# Mutating a minibinder against a DDE Tnp4 domain

The target is a DDE Tnp4 domain-containing protein from Petrosaviidae.

Target sequence: MFLLVVGHNQRYRTLQPIFRRSTEVISRYLKAMLYAIGELRDEMIRPPSNHCHHKIQESPRFNPYFKDCVGAIDGTHVLARVPKSISAAFRGRKVGTTQNVMATVDFDLKFTYVLADWEGSAHDALILANSLEREDGLKVPTGKFFLVDAGYAVRPGFLPPYHGMRYHLKENGRGNHPQNAKELFNLRHSSLRTMVERAFAAYKNHWKFVYNKPFHGYKTQVKVVLACAILHNWVLQYGEDEYFPPEETWDPEPNDEDHNDIVHDNISWAHKRDKFANQMWANRGLANI

Starting binder: SKGLEKLKEINKEEIEEIIEEIEEDIEEFEEIIEEFEESGGDPEIYEELVEEAEYLKMFVELLKLFLDLLKLIDYIEEEKENR

This is the structural model for those sequences.
């Protein structure tokens, strides 16, 4: 009995060097591949077009209210392997240590900006504000805007739904009709945002291993996230749509709606949202929900 | 483009061979891990071995996904030339 247990432990001790060599070999090939894919970054991840997308232009529900909408922003958390000395900065609402990834997507489902090296404790609004201040940062064409979720304040170029209003008519006991201009705006905002959220769902579904286990060092994980976004755009431009999963019931991660203390609403853009809501409410008989 | 040229420089056959070799290593590891559990081995060592095997399997799946995308690139390029 004792000799059997000792023999087993000795045998398994000889396996660890072999296993580590296999991991080292595959890691070298991975690094070479990440470098090659990274050379496509500036070609594949491009700012959104200034023109009104045909999915908006051809829809009475969205045109003319959203004619200047160029896409949507989403943030997500991926598990991160970090040294214990800095792990507190990478803990947020999620269990474990994470990094917070922010990306923008257009109506062709292409990534137009990716920022992947933020700590999981960082609030989405702070990450957005930082991205706008960077020299290599997110650029929003003058007069254009992205859709953001309710956790963001109203900013020039970024338009959230109204906070505290329902998004889904199915949750209303009165059927599918919005009751006022703000509810209608939120419904149409949600509908339009859902058109592009398929890109985030496809990205997450195709690259599940990025989100499920932190098997790389933090810096390598940032490169993997970026490489997957580059390849996503490449496949969209040159590949077949069936490579991506169909539209899903993927739900975005909840934002920290208590961010209101950090940034207040831009008055001019808040009035712009009100104008859209009132116009679409006044014209609601011309378009179905 | 420069990035597309670098991707084409990647030896797909070499990557396939590496994947096969490592998959054989994984199969060997999993057999030994199973024998370790069945013989009443130390639970802490068992958990470490399982975690290492899962880690290696995830690397292999990543390489397979990238390899599939490289093959899709080649297929699309070939279709354009045949049109």
């Amino acid at each position: 009995m004792f000799l059997l247990v000792v023999g087993h432990n000795q045998r398994y001790r000889t396996l660890q060097p072999i296993f580590r060599r296999s991991t080292e070999v595959i890691s070298r090939y991975l690094k070479a591949m990440l470098y090659a894919i990274g050379e496509l970054r500036d070609e594949m991840i491009r700012p959104p077009s200034n023109h009104c997308h045909h999915k908006i232009q051809e829809s009475p529900r969205f045109n003319p209210y959203f004619k200047d909408c160029v896409g949507a922003i989403d943030g997500t958390h991926v598990l991160a392997r970090v040294p214990k000395s800095i792990s507190a900065a990478f803990r947020g609402r999620k269990v474990g240590t994470t990094q917070n990834v922010m990306a923008t997507v257009d109506f062709d489902l292409k990534f137009t900006y990716v920022l992947a090296d933020w700590e999981g404790s960082a609030h989405d609004a702070l990450i957005l504000a930082n991205s706008l201040e960077r020299e290599d940062g997110l650029k929003v064409p003058t007069g254009k805007f992205f859709l953001v979720d309710a956790g963001y304040a109203v900013r020039p170029g970024f338009l959230p739904p109204y906070h505290g209003m329902r998004y889904h008519l199915k949750e209303n006991g009165r059927g599918n009709h919005p009751q006022n201009a703000k509810e209608l705006f939120n419904l149409r905002h949600s509908s339009l945002r859902t058109m592009v959220e398929r890109a985030f769902a496809a990205y997450k579904n195709h690259w599940k291993f990025v989100y499920n286990k932190p098997f790389h060092g933090y810096k390598t994980q940032v490169k993997v996230v970026l490489a997957c976004a580059i390849l996503h755009n490449w496949v969209l431009q040159y590949g077949e749509d069936e490579y991506f999963p169909p539209e899903e019931t993927w739900d975005p991660e909840p934002n920290d709606e208590d961010h209101n203390d950090i940034v207040h609403d831009n008055i001019s853009w808040a009035h712009k949202r009100d104008k859209f809501a009132n116009q679409m409410w006044a014209n609601r008989g011309l378009a179905n929900i | 483009s420069k990035g597309l040229e670098k991707l084409k420089e990647i030896n797909k056959e070499e990557i396939e061979e590496i994947i096969e070799e490592i998959e054989e290593d994984i199969e060997e590891f999993e057999e030994i891990i199973e024998e370790f559990e069945e013989s009443g081995g130390d639970p802490e060592i068992y958990e470490e071995l399982v975690e290492e095997a899962e880690y290696l399997k995830m690397f292999v799946e990543l390489l397979k996904l990238f390899l599939d995308l490289l093959k899709l690139i080649d297929y699309i390029e070939e279709e354009k030339e045949n049109r």

All structures and binding outcomes here are computed predictions, not measurements.

## Binder helices 1 and 2

Step 1 is F36I, in helix 2, where binder Phe36 rests against target His8. The variant's predicted interaction keeps the strength of the baseline, which is the starting design. Ile36 still reaches His8, so an aromatic ring seems unnecessary here. The mutation is not kept.

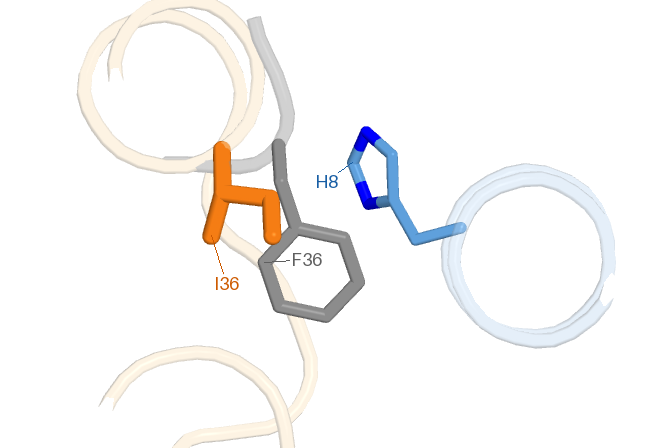
F36I beside target His8, with the old binder laid onto the new pose, the old side chain gray, the new one orange and target residues blue. Here and below, any dashes link polar atoms that lie close in one sampled model; the text goes by what most predictions agree on, which may be fewer bonds.

Step 2, I32S, replaces a binder isoleucine lying against target Leu15. The modelled association seems to hold. Ser32 also touches Leu15, which suggests that hydrophobic bulk adds little at this position. Ile32 stays.

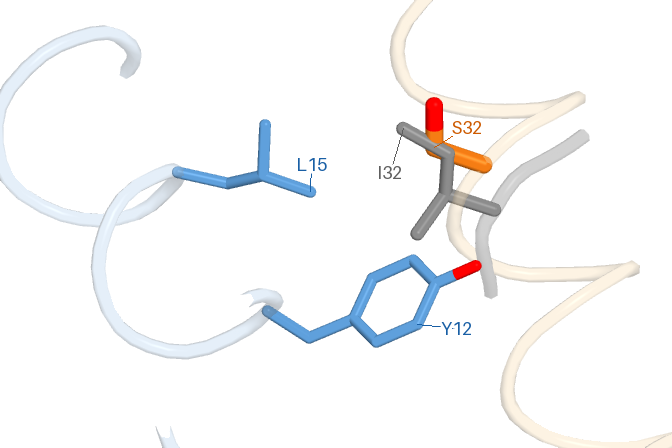
I32S with target Tyr12 and Leu15.

Step 3 is L4I, in helix 1, where binder Leu4 contacts target Leu40. In this model, the mutation appears to leave the binder worse at binding. Ile4 meets target Glu43 instead, the pose shifts, and distant binder residues Phe36 and Ser39 leave target His8. Branching next to the backbone may fit this spot poorly. Leu4 stays.

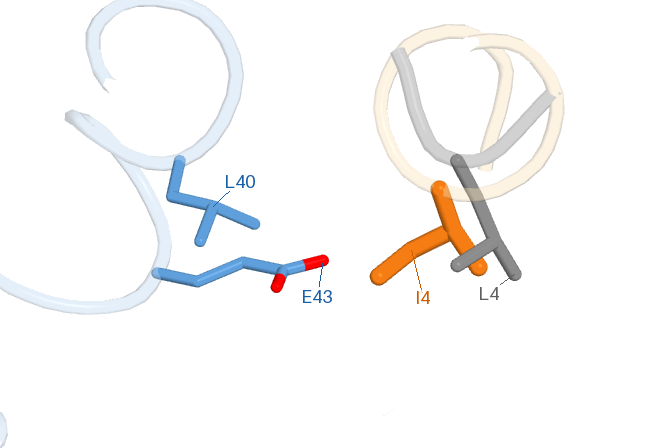
L4I with target Leu40 and Glu43, the old binder laid onto the new pose.

Step 4, I32A, returns to the binder isoleucine on target Leu15. Predicted affinity is about the same as the baseline's. Ala32 touches target Arg11 and Leu15. As with serine, a small side chain seems sufficient, and the baseline is unchanged.

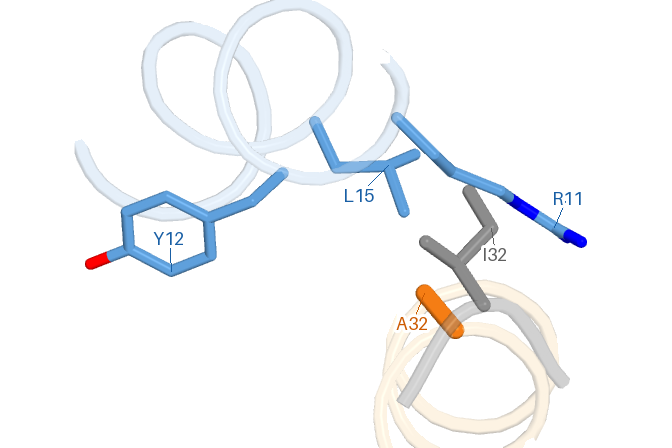
I32A with target Arg11, Tyr12 and Leu15.

## Along binder helix 3

Step 5 is L65F, at a binder leucine that leans on target Trp207. The predicted interaction gains strength over the baseline. Phe65 keeps Trp207 and adds target Phe209, while binder Leu63 picks up target Leu30. The larger ring probably spans the neighboring aromatic side chains better than leucine can. L65F is carried forward.

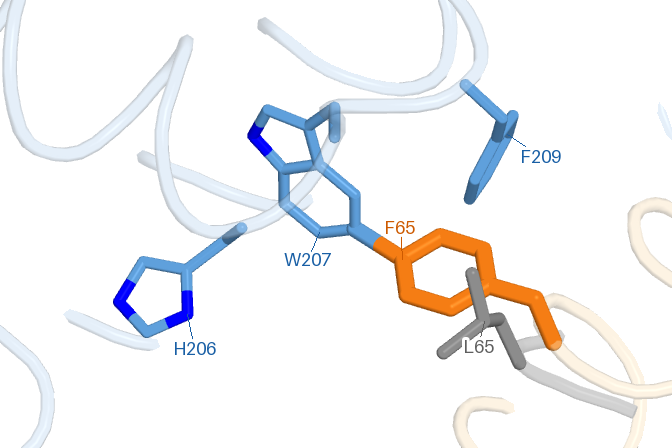
L65F with target His206, Trp207 and Phe209.

Step 6 is E52S. Binder Glu52 touches target Phe19 and forms a salt bridge with target Arg20. The modelled association seems to deteriorate sharply. Ser52 contacts target Phe2 and Phe19, but the bridge is gone and the pose shifts. The charge pair may help position this baseline, so losing it is a plausible cause. Glu52 stays.

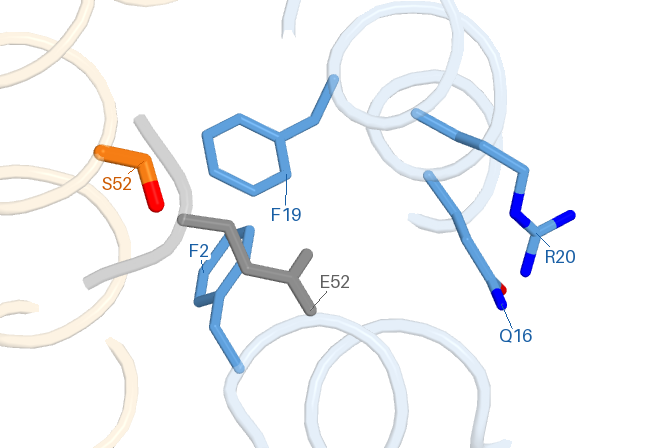
E52S with target Phe2, Gln16, Phe19 and Arg20.

Step 7, L69H, changes a binder leucine that sits against target Trp207 and Leu231. In this model, it appears to leave the binder better at binding. His69 retains both partners, and binder Leu70 and Leu72 now reach target Ile37 and Trp234, respectively. A flat, partly polar ring may suit the space beside Trp207 and help seat the helix. The baseline becomes L65F/L69H.

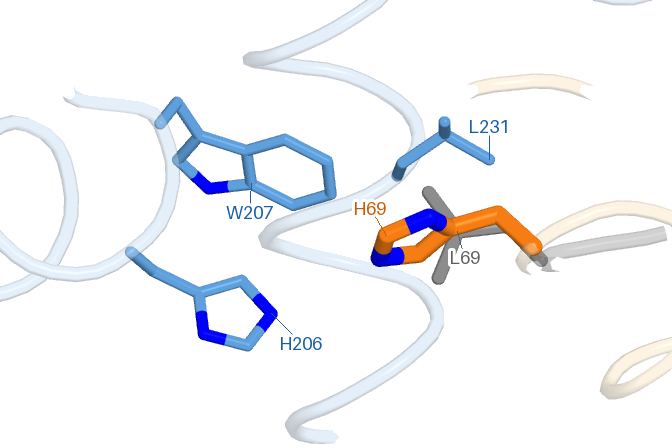
L69H with target His206, Trp207 and Leu231.

Step 8 is L49F/F66Q. Binder Leu49 touches target Tyr12 and Leu15, while binder Phe66 nestles among target Leu30, Met33, Leu34, Ile37, Ala227, Cys228 and Leu231. Predicted affinity is far lower than the baseline's. The variant cannot be placed reliably on the target, so its contacts are unknown. A polar amide in that hydrophobic pocket is a likely problem, although added bulk at binder position 49 could contribute. Neither mutation is kept.

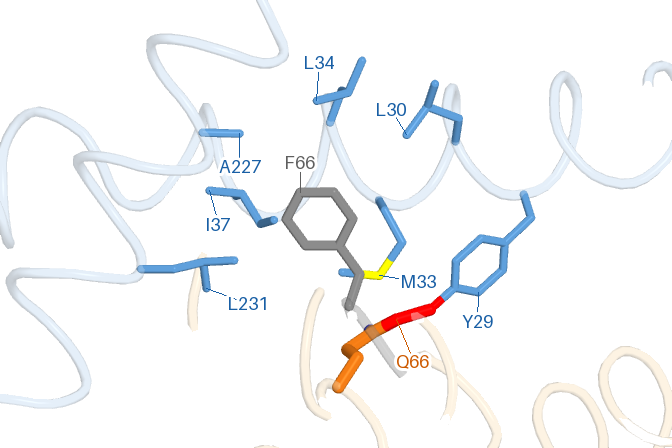
F66Q with target residues including Leu30, Met33, Leu34, Ile37 and Leu231.

## The middle and edges of the interface

Step 9 is G3E/L56I. Binder Gly3 only grazes target Ala36, Glu39 and Leu40, and binder Leu56 lies on target Phe19 and Ser22. The predicted interaction loses strength against the baseline. Glu3 sits close to the like-charged Glu39, and binder Lys6 loses Ala36 and Glu39. Ile56 keeps its partners and adds target Thr23. Charge repulsion, altered branching or both could be responsible. The pair is dropped.

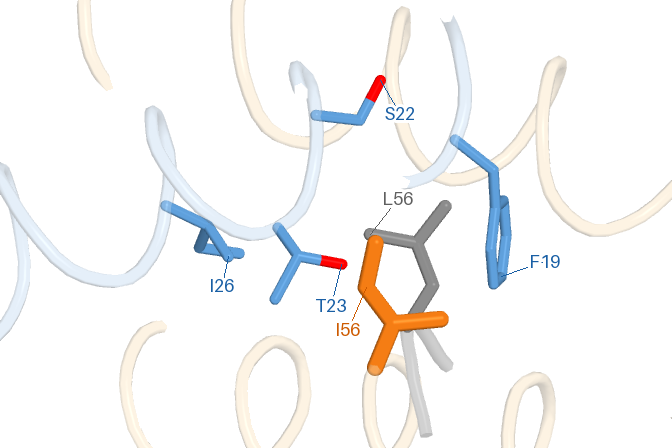
L56I with target Phe19, Ser22, Thr23 and Ile26.

Step 10 is L63I/I73L. Binder Leu63 contacts target Ile26, Tyr29, Leu30 and Met33, and binder Ile73 contacts target Trp234. The modelled association seems to hold. Both new side chains keep the same partners, probably because size and hydrophobicity are conserved. The baseline stands.

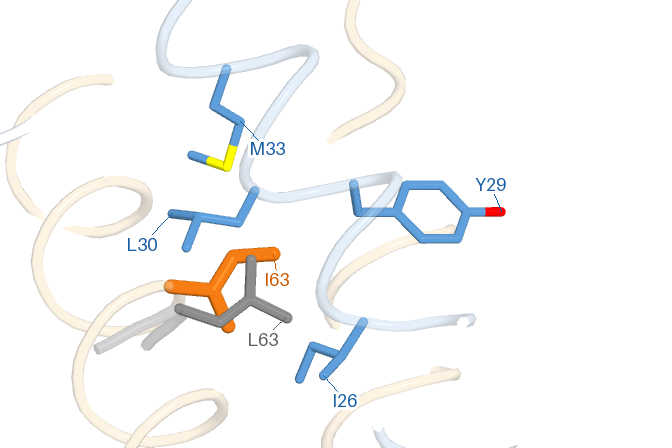
L63I with target Ile26, Tyr29, Leu30 and Met33.

Step 11 is E52Y/M58F. In the current baseline, binder Glu52 touches target Phe19 without the earlier salt bridge, and binder Met58 touches target Phe215. In this model, the pair appears to leave binding no better or worse. Tyr52 hydrogen-bonds to target Tyr12 and meets target Phe19 and Ile86. Phe58 spreads over target Phe209, Lys213, Phe215 and His216. The contacts do not explain why this wider coverage brings no gain. Neither mutation is kept.

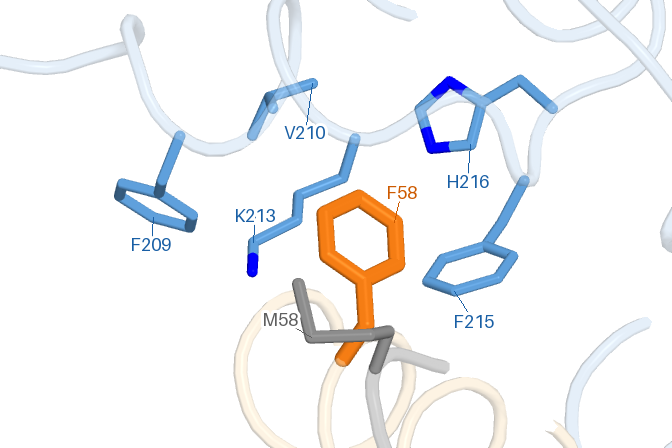
M58F with target Phe209, Val210, Lys213, Phe215 and His216.

Step 12, L56A, shortens the binder leucine on target Phe19 and Ser22. Computed affinity is lower than the baseline's. Ala56 touches target Phe19 and Thr23, and binder Ile45 and Leu49 come away from target Tyr12. Leucine's particular shape may matter here, a reading that also fits the isoleucine variant in step 9. Leu56 stays.

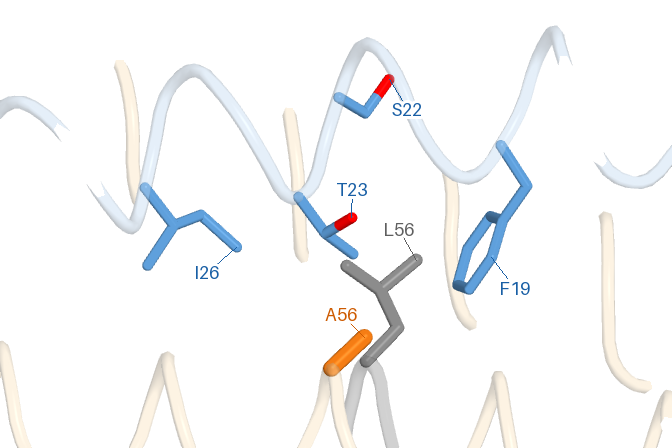
L56A with target Phe19, Ser22, Thr23 and Ile26.

Step 13 is I76M, at a binder isoleucine beside target Trp234 and Tyr238. The predicted interaction keeps the strength of the baseline. Met76 holds only Tyr238, to which binder Glu77 now hydrogen-bonds, while binder Leu4 and Leu7 reach Trp234. Gains and losses may simply cancel. Ile76 stays.

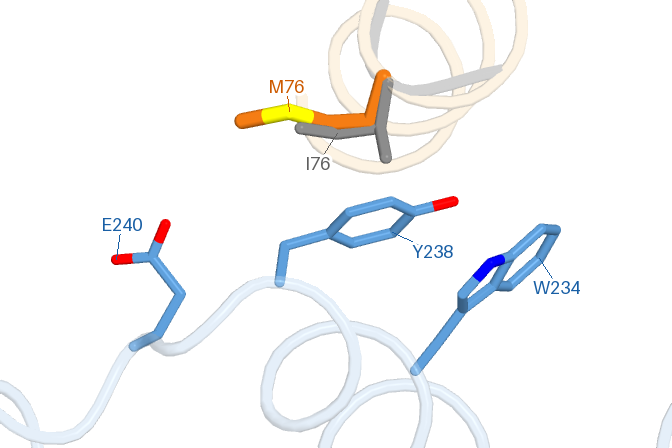
I76M with target Trp234, Tyr238 and Glu240.

Step 14 is G40Q/I73Y. Binder Gly40, in a loop, just brushes target His8, and binder Ile73 rests on target Trp234. The modelled association seems to deteriorate greatly. Gln40 finds no consistent partner, Tyr73 remains on Trp234, and binder Leu4 loses target Leu40. The loop may need glycine's backbone freedom, or tyrosine may be too bulky where leucine is tolerated. The step cannot separate these, and both mutations are dropped.

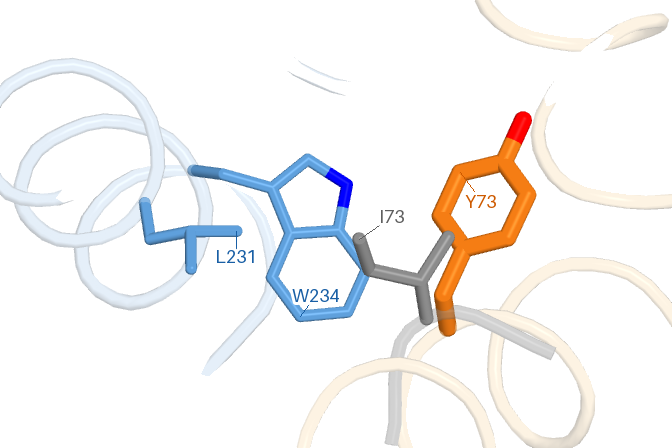
I73Y with target Leu231 and Trp234.

## Around target Phe19, Glu39 and Phe215

Step 15, F29Y, adds a hydroxyl to a binder ring lying against target Leu15, Ile18 and Phe19. In this model, binding appears no better or worse. Tyr29 loses Ile18 but keeps Leu15 and Phe19, so the ring probably does much the same job. Phe29 stays.

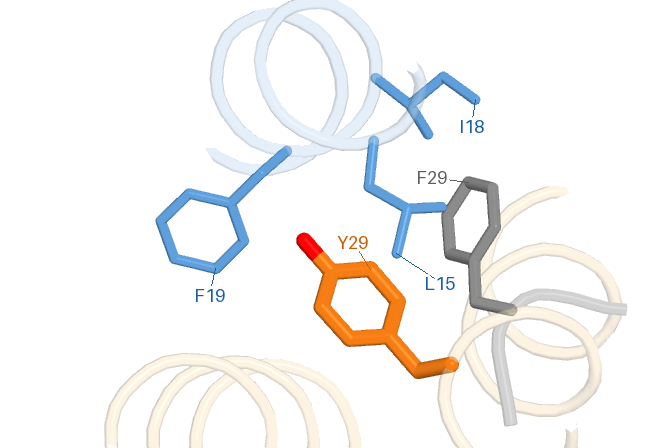
F29Y with target Leu15, Ile18 and Phe19.

Step 16 is G3K, at the binder glycine that skims target Ala36, Glu39 and Leu40. Predicted affinity roughly matches the baseline's. Lys3 lies against Glu39 without a salt bridge, and binder Lys6 loses that contact. One lysine may merely stand in for the other. Gly3 stays.

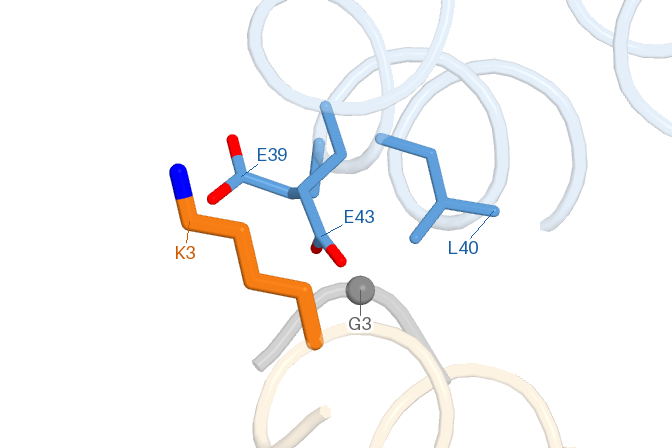
G3K with target Glu39, Leu40 and Glu43.

Step 17 is E52S/M58E, with binder Glu52 on target Phe19 and binder Met58 on target Phe215. The predicted interaction gains strength over the baseline. Ser52 and Glu58 keep those partners, binder Tyr55 gains Phe19, and binder Phe59 gains target Ser27. Binder Asp25 forms a salt bridge with target Arg21, but it does so in step 6 too, so that alone is no explanation. Serine may cost less now because Glu52 has no bridge to target Arg20 to lose. Since both the baseline and position 58 differ from step 6, neither mutation can take the credit alone. Both are carried forward.

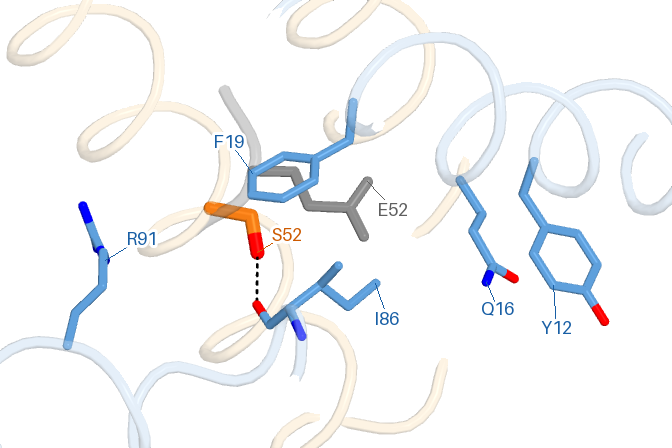
E52S with target Tyr12, Gln16, Phe19, Ile86 and Arg91.

## The whole interface

The best design overall is E52S/M58E/L65F/L69H, which is predicted to bind far better than the start and has a confidently modelled interface.

Final binder: SKGLEKLKEINKEEIEEIIEEIEEDIEEFEEIIEEFEESGGDPEIYEELVESAEYLKEFVELLKFFLDHLKLIDYIEEEKENR

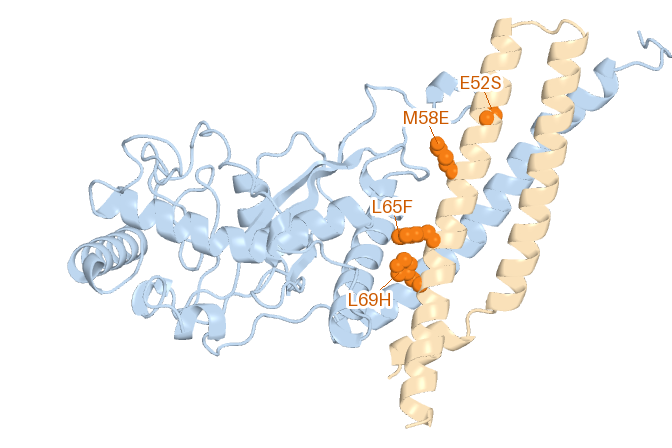
The final complex, with the target pale blue, the binder pale orange and the side chains that differ from the start as orange spheres.

The predictions favor a largely hydrophobic face on binder helix 3. Phe59, Leu62, Leu63 and Phe66 cover the target helix running through Ile26, Leu30, Met33 and Ile37, and leucine is preferred at binder position 56. Rings are favored beside target Trp207: binder Phe65 also reaches target Phe209, and binder His69 hydrogen-bonds to target His206 in the final model. On the other helices, binder Leu4 suits target Leu40, and either phenylalanine or tyrosine at position 29 serves against target Leu15 and Phe19.

Binder positions 32, 36 and 76 tolerate the substitutions tried. Ser52 and Glu58 are favored as a pair, whereas aromatic residues at both positions add contacts without predicted benefit.

The predictions argue against isoleucine at binder position 4, alanine at 56, and removing Glu52 while it pairs with target Arg20. With less certainty, since each comes with another mutation, they also discourage a polar residue at binder position 66, extra bulk at 49 or 73, isoleucine at 56, replacing the loop's Gly40, and an acid at position 3 facing target Glu39.